Side-chain swaps in a minibinder against a bacterial class I SAM-dependent methyltransferase

Target sequence: MGDLVGIFSKRGAATADIGCGSGREVAWLNANGFPAEGFDASEGLLAEARSRYPRLSFARAELPDLRGIASGSFDNVLCETVIMHLDPTLIAPSVRRMFELVKPGGVFYLSWRVTAGYDARDAHGRLYAAFDTALVRAELAGAELLLDAEVVSASSGKVIHRIVARQRD

Starting binder: PQEILRGMTNEELAEMMRALFRLLQRNPGNPALIQAALALIFDIMEIMMSRHRRRDGDDDDRDDDDDDRRR

All structures and outcomes below are computational predictions, and none was measured in an experiment.

1. The double swap p.Arg18Gln with p.Asp56Gln was predicted to be harmful. In the binder's second helix, Gln18 kept the hydrogen bond to the backbone of target Asn32 but lost contact with target Phe34. In the tail loop, Gln56 merely rested against target Arg24 and Arg52, where aspartate had formed salt bridges. The starting design remained the running best.

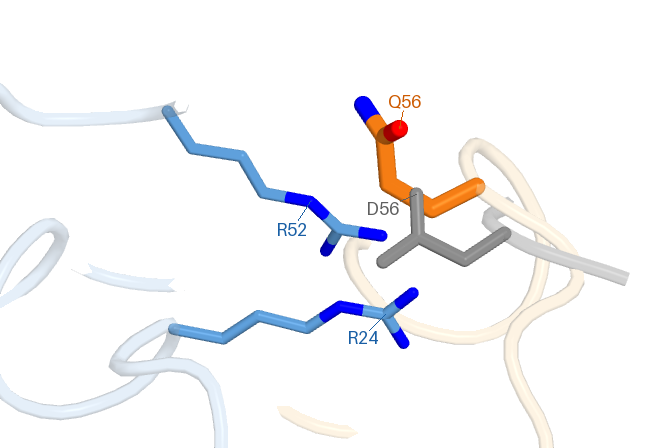
The p.Asp56Gln swap beside target Arg24 and Arg52, with the old side chain gray, the new one orange and target residues blue. Dashes in these pictures mark polar contacts in a single prediction; the discussion ignores those that don't recur across predictions.

2. Combining p.Phe21Met with p.Asp61Asn was predicted to be harmful. Met21, in the second helix, still met target Phe8 and Ser9 but exchanged Phe34 for Val5. Tail position 61 had no stable contact in either form, so the lost aromatic pairing was the likelier cause.

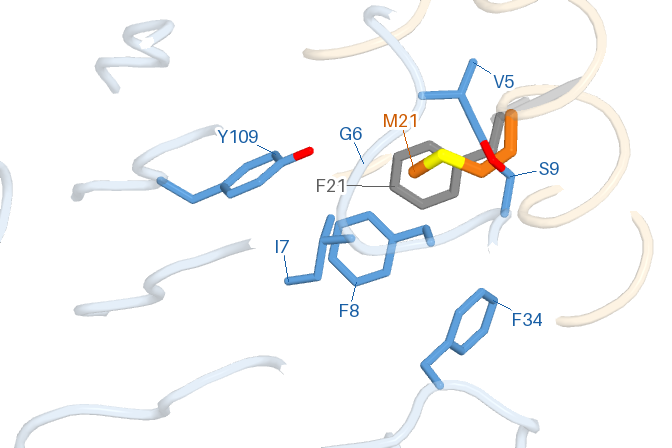
The p.Phe21Met swap with target Val5, Phe8, Ser9 and Phe34.

3. The swap p.Glu46Pro was predicted to be very harmful, and the binder could not be placed reliably. Glu46, in the third helix, had formed a salt bridge with target Arg162 despite lying near the like-charged Glu80. Proline removed that bridge and may also have distorted the helix.

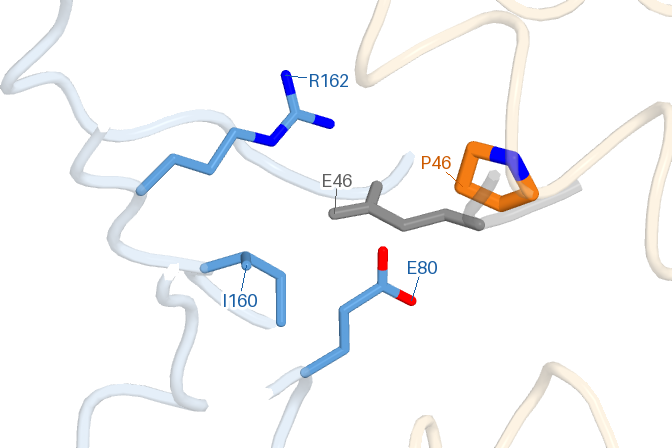
The p.Glu46Pro swap with target Glu80, Ile160 and Arg162.

4. For p.Glu46Arg with p.Asp64Asn, the predicted effect was very harmful. Arg46 paired with target Glu80 but brought a positive charge close to Arg162, while Asn64 in the tail lost the aspartate's hydrogen bond to target Ser155. Satisfying Glu80 apparently did not offset these changes.

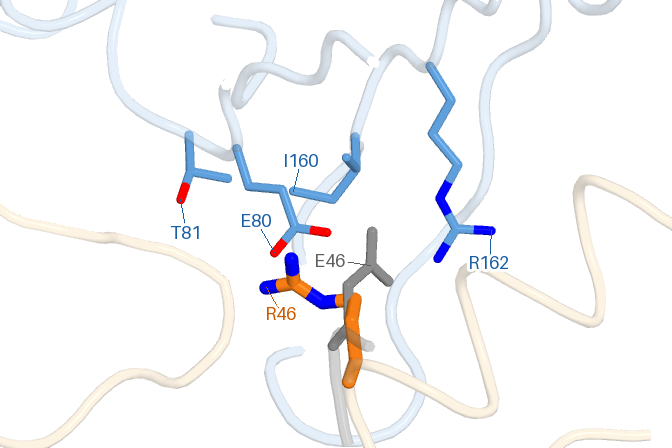
The p.Glu46Arg swap with target Glu80, Thr81 and Arg162.

5. Together, p.Arg6Leu and p.Glu46Leu were predicted to be very harmful, leaving the binding mode uncertain. Leucine could replace neither the hydrogen bond from first-helix Arg6 to target Ser155 nor the salt bridge from Glu46 to target Arg162.

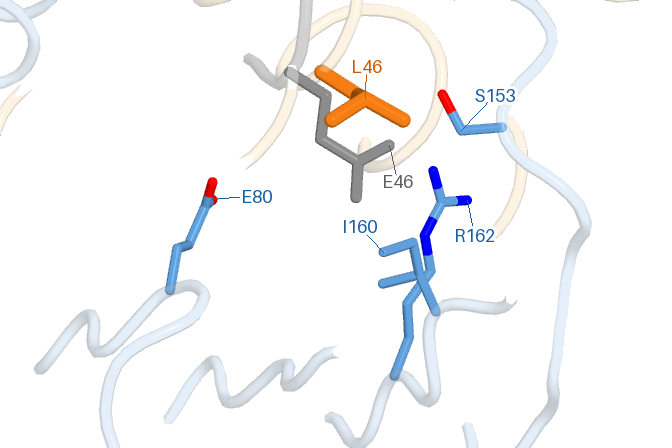
The p.Glu46Leu swap with target Glu80, Ser153 and Arg162.

6. On its own, p.Gln35Gly was predicted to be very harmful, and no dependable complex emerged. Gln35, in the third helix, had lain against target Leu147. Glycine offered no side chain to cover that leucine and probably made the helix less stable.

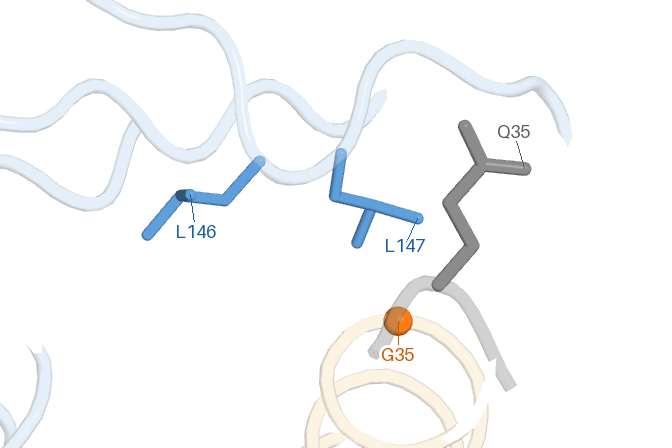
The p.Gln35Gly swap with target Leu146 and Leu147.

7. The mutant carrying p.Gln25Lys and p.Asp43Lys was predicted to be very harmful and had no well-defined placement. Second-helix Gln25 had touched target Gly6, and third-helix Asp43 had formed a salt bridge with target Arg162. Charge reversal beside that arginine was a plausible cause, although neither swap was tested alone.

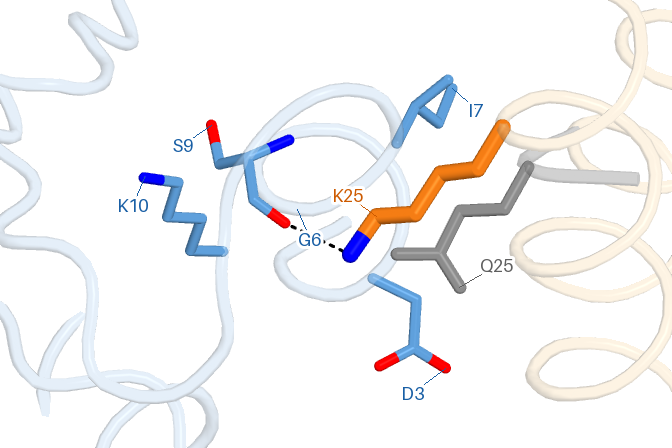
The p.Gln25Lys swap with target Asp3, Gly6, Ser9 and Lys10.

8. Made singly, p.Arg18Leu was predicted to be harmless, with about the same standing as the running best, and was not retained. Leu18 gave up the hydrogen bond to target Asn32 but stayed against Phe34. That bond therefore seemed dispensable, and the penalty in mutant 1 more likely came from losing the Phe34 contact or the Asp56 salt bridges.

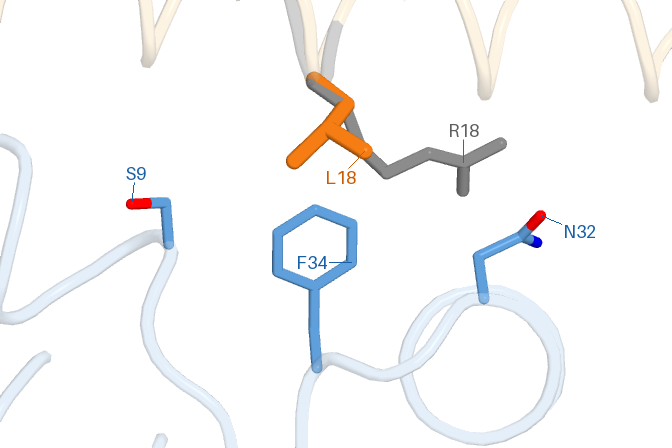
The p.Arg18Leu swap with target Ser9, Asn32 and Phe34.

9. Pairing p.Glu46Ile with p.Asp65Glu was predicted to be very harmful, and the docking was unreliable. Tail residue Asp65 had touched target Ile160 and hydrogen-bonded through its backbone to Thr81. Its swap kept the charge, whereas Ile46 removed the acid facing target Arg162 and was the stronger suspect.

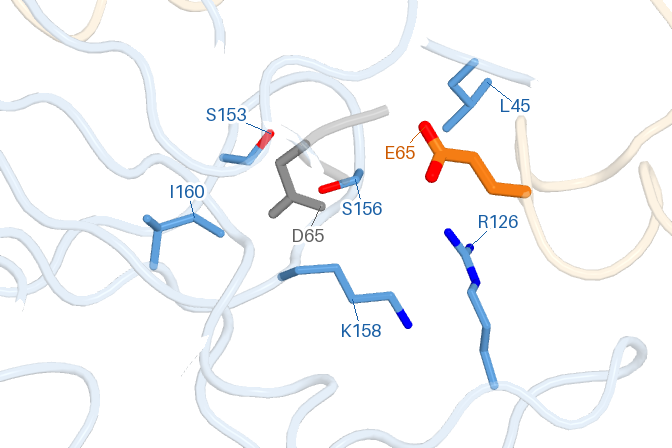
The p.Asp65Glu swap, laid onto the earlier design's pose, with target Arg126, Lys158 and Ile160.

10. The swaps p.Ala14Arg and p.Phe42Tyr were jointly predicted to be very harmful. In the second helix, Arg14 hydrogen-bonded to target Asn32, which alanine had simply touched. Third-helix Phe42 had nestled among target Tyr109, Leu110, Ser111, Leu147, Arg162 and Val164; tyrosine bonded to Glu80 and left residues 109 to 111. The binder shifted, parting Met17 from target Trp28 and Phe21 from target Phe34. The new hydrogen bonds may have come at the cost of nonpolar fit.

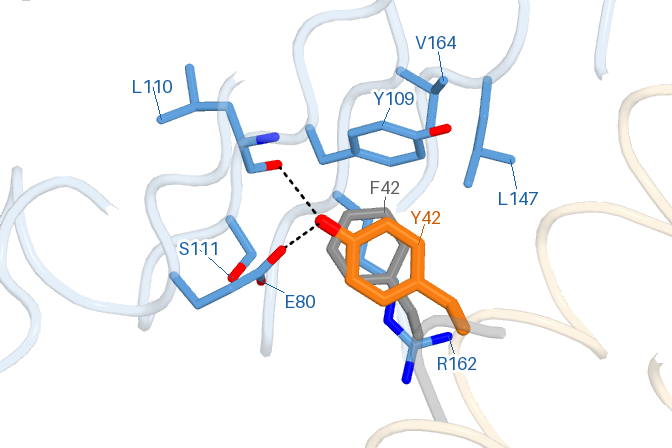
The p.Phe42Tyr swap with target Glu80, Tyr109, Leu147, Arg162 and Val164.

11. The single swap p.Glu46Tyr was predicted to be very harmful. Tyr46 only grazed target Ser153, the salt bridge to Arg162 vanished, and the binder moved, separating its Gln35 from target Leu147. Loss of the acid was common to every swap at position 46 and was their simplest shared explanation.

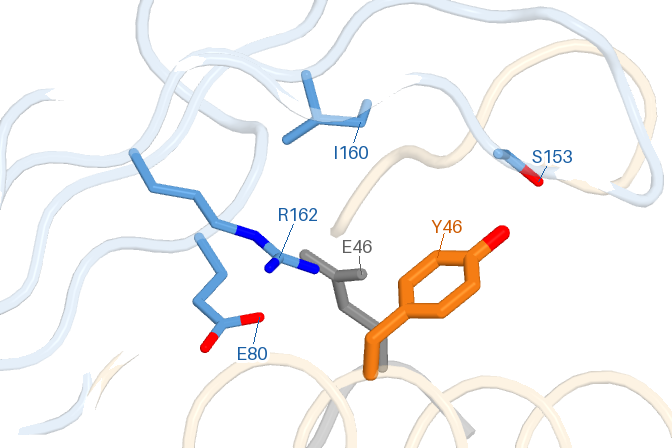
The p.Glu46Tyr swap with target Glu80, Ser153 and Arg162.

12. The combination of p.Arg6Lys and p.Ala39Asn was predicted to be helpful and became the running best. Lys6 hydrogen-bonded to the backbone of target Ala154 in place of Ser155. In the third helix, Asn39 kept alanine's backbone bond to target Arg162, added side-chain bonding to it and reached Leu147. Binder Glu46 also gained a bond to target Ser153. Asparagine's amide seemed well suited to the arginine, but the credit could not be divided between the swaps.

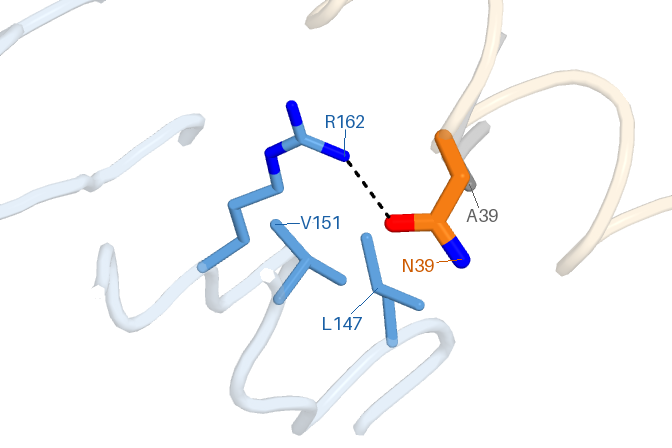
The p.Ala39Asn swap with target Leu147, Val151 and Arg162.

13. In that background, p.Leu38Val with p.Asp43Gln was predicted to be very harmful, yielding no trustworthy arrangement. Third-helix Leu38 had covered target Leu146, Leu147 and Val164, while Asp43 had touched target Ala154 and paired with Arg162. The shorter valine, a poorer helix former, and the uncharged glutamine could each have been responsible.

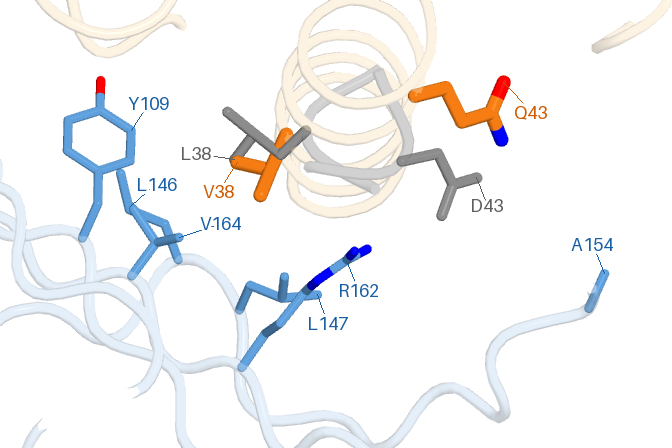
The p.Leu38Val and p.Asp43Gln swaps with target Leu146, Leu147, Arg162 and Val164.

14. Introducing p.Phe42Leu and p.Asp59Gln was predicted to be harmless, without benefit, and neither was kept. Leu42 held on to target Tyr109 and Arg162 but not Leu147 or Val164, and tail position 59 stayed free of lasting contacts. The binder resettled with its Met49 against target Trp28 and Leu29, which may have compensated. An aromatic ring at position 42 thus appeared optional.

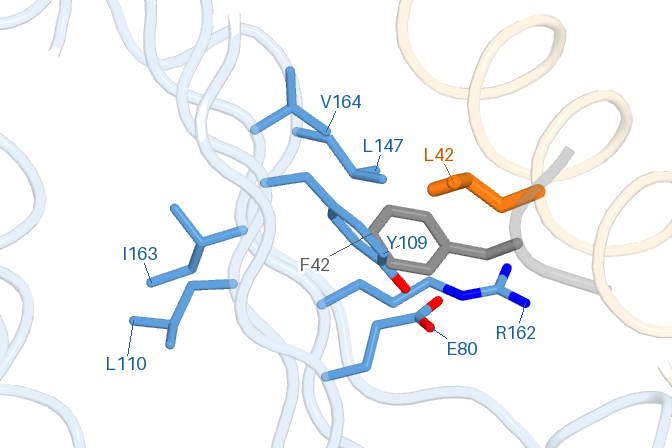
The p.Phe42Leu swap with target Tyr109, Leu147, Arg162 and Val164.

15. The pair p.Gln25Asp and p.Met49Phe was predicted to be helpful and was carried forward. Position 25 moved from target Val5 to Phe8, although its new charge lay near target Asp3. Third-helix Phe49 only brushed target Glu25, whereas methionine had lain against Glu25 and Glu80. The swapped residues' contacts did not readily explain the gain, but elsewhere binder Met45 met target Leu78 and binder Asp67 formed a salt bridge with target Arg126.

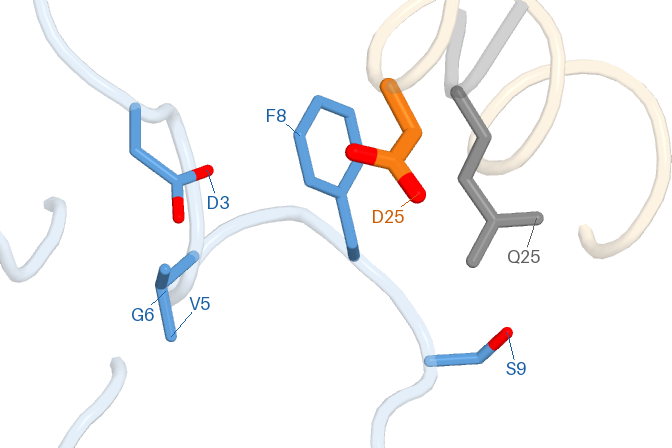
The p.Gln25Asp swap with target Asp3, Val5 and Phe8.

16. At the end of the tail, p.Arg70Asn with p.Arg71Tyr was predicted to be harmless and left the running best in place. Arg70 had skimmed target Ala41, and Arg71 had touched target Leu63 and Leu86. The binder shifted and neither replacement made a persistent contact, suggesting that these arginines contributed little.

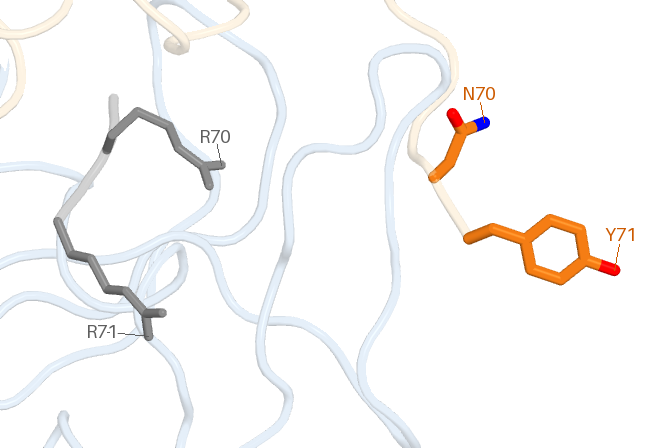
The p.Arg70Asn and p.Arg71Tyr swaps, with the old binder laid onto the new pose and no target residue close enough to be drawn.

17. Alone, p.His52Phe was predicted to be helpful and joined the running best. His52, late in the third helix, had touched only target Arg24; phenylalanine extended across Arg24, Glu25 and Trp28. The larger, less polar ring probably covered this target helix better. Binder Phe21 also gained contact with target Tyr109.

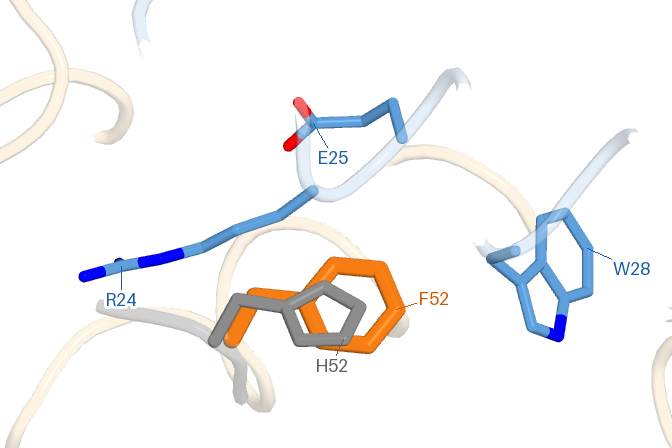
The p.His52Phe swap with target Arg24, Glu25 and Trp28.

18. The third-helix swaps p.Ile34Val and p.Leu38Met were predicted to be very harmful and were discarded. Val34 sat more closely against target Leu146 than isoleucine had, and Met38 kept leucine's partners, so local contacts did not explain the drop. Farther away, binder Ala14 lost target Trp28 and binder Phe21 lost target Ser9 and Tyr109, suggesting a disturbed fit of the second helix.

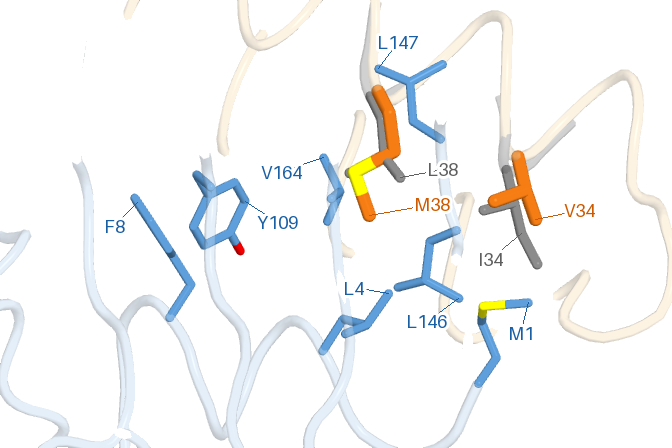
The p.Ile34Val and p.Leu38Met swaps with target Leu146, Leu147 and Val164.

The best design overall was mutant 17, carrying p.Arg6Lys, p.Gln25Asp, p.Ala39Asn, p.Met49Phe and p.His52Phe. It was predicted to be a large improvement on the start, with a confidently modelled interface.

Final binder: PQEILKGMTNEELAEMMRALFRLLDRNPGNPALIQAALNLIFDIMEIMFSRFRRRDGDDDDRDDDDDDRRR

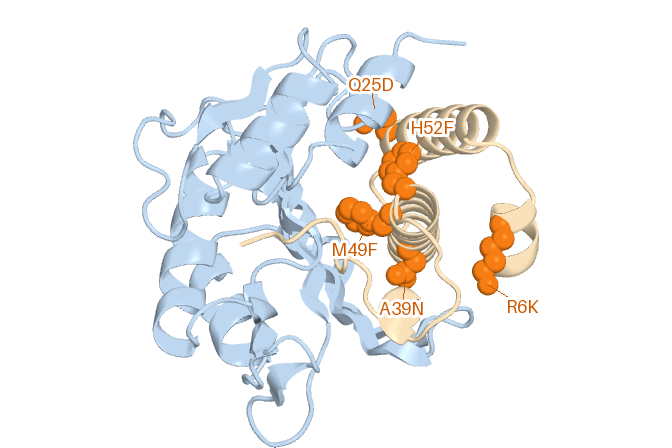
The whole final complex, with the target pale blue, the binder pale orange and side chains that differ from the start as orange spheres.

The predictions favored a binder whose third helix surrounded target Arg162 with acidic and polar partners: Glu46 most clearly, with Asp43 and Asn39 supported by double swaps. They also favored keeping Gln35 and Leu38 against the nonpolar patch around target Leu147, and phenylalanine or leucine at position 42 near target Tyr109. Along the target helix bearing Trp28, the preferred cover was hydrophobic, with Phe52 joining binder Met17, Ile44 and Met48.

In the second helix, the predictions favored aromatic Phe21 against target Phe8 and Phe34, and arginine or leucine at position 18 against Phe34. Asp25, which arrived with Phe49, hydrogen-bonded in the final model to the backbone of target residues 7 to 9 and to the Ser9 side chain. The tail's terminal arginines appeared replaceable.

The predictions disfavored every tested replacement of Glu46 and glycine at position 35. On the weaker evidence of double swaps, they also argued against removing the charge of Asp43 or Asp56, placing methionine at 21 or tyrosine at 42, and exchanging Leu38 even for another hydrophobic residue.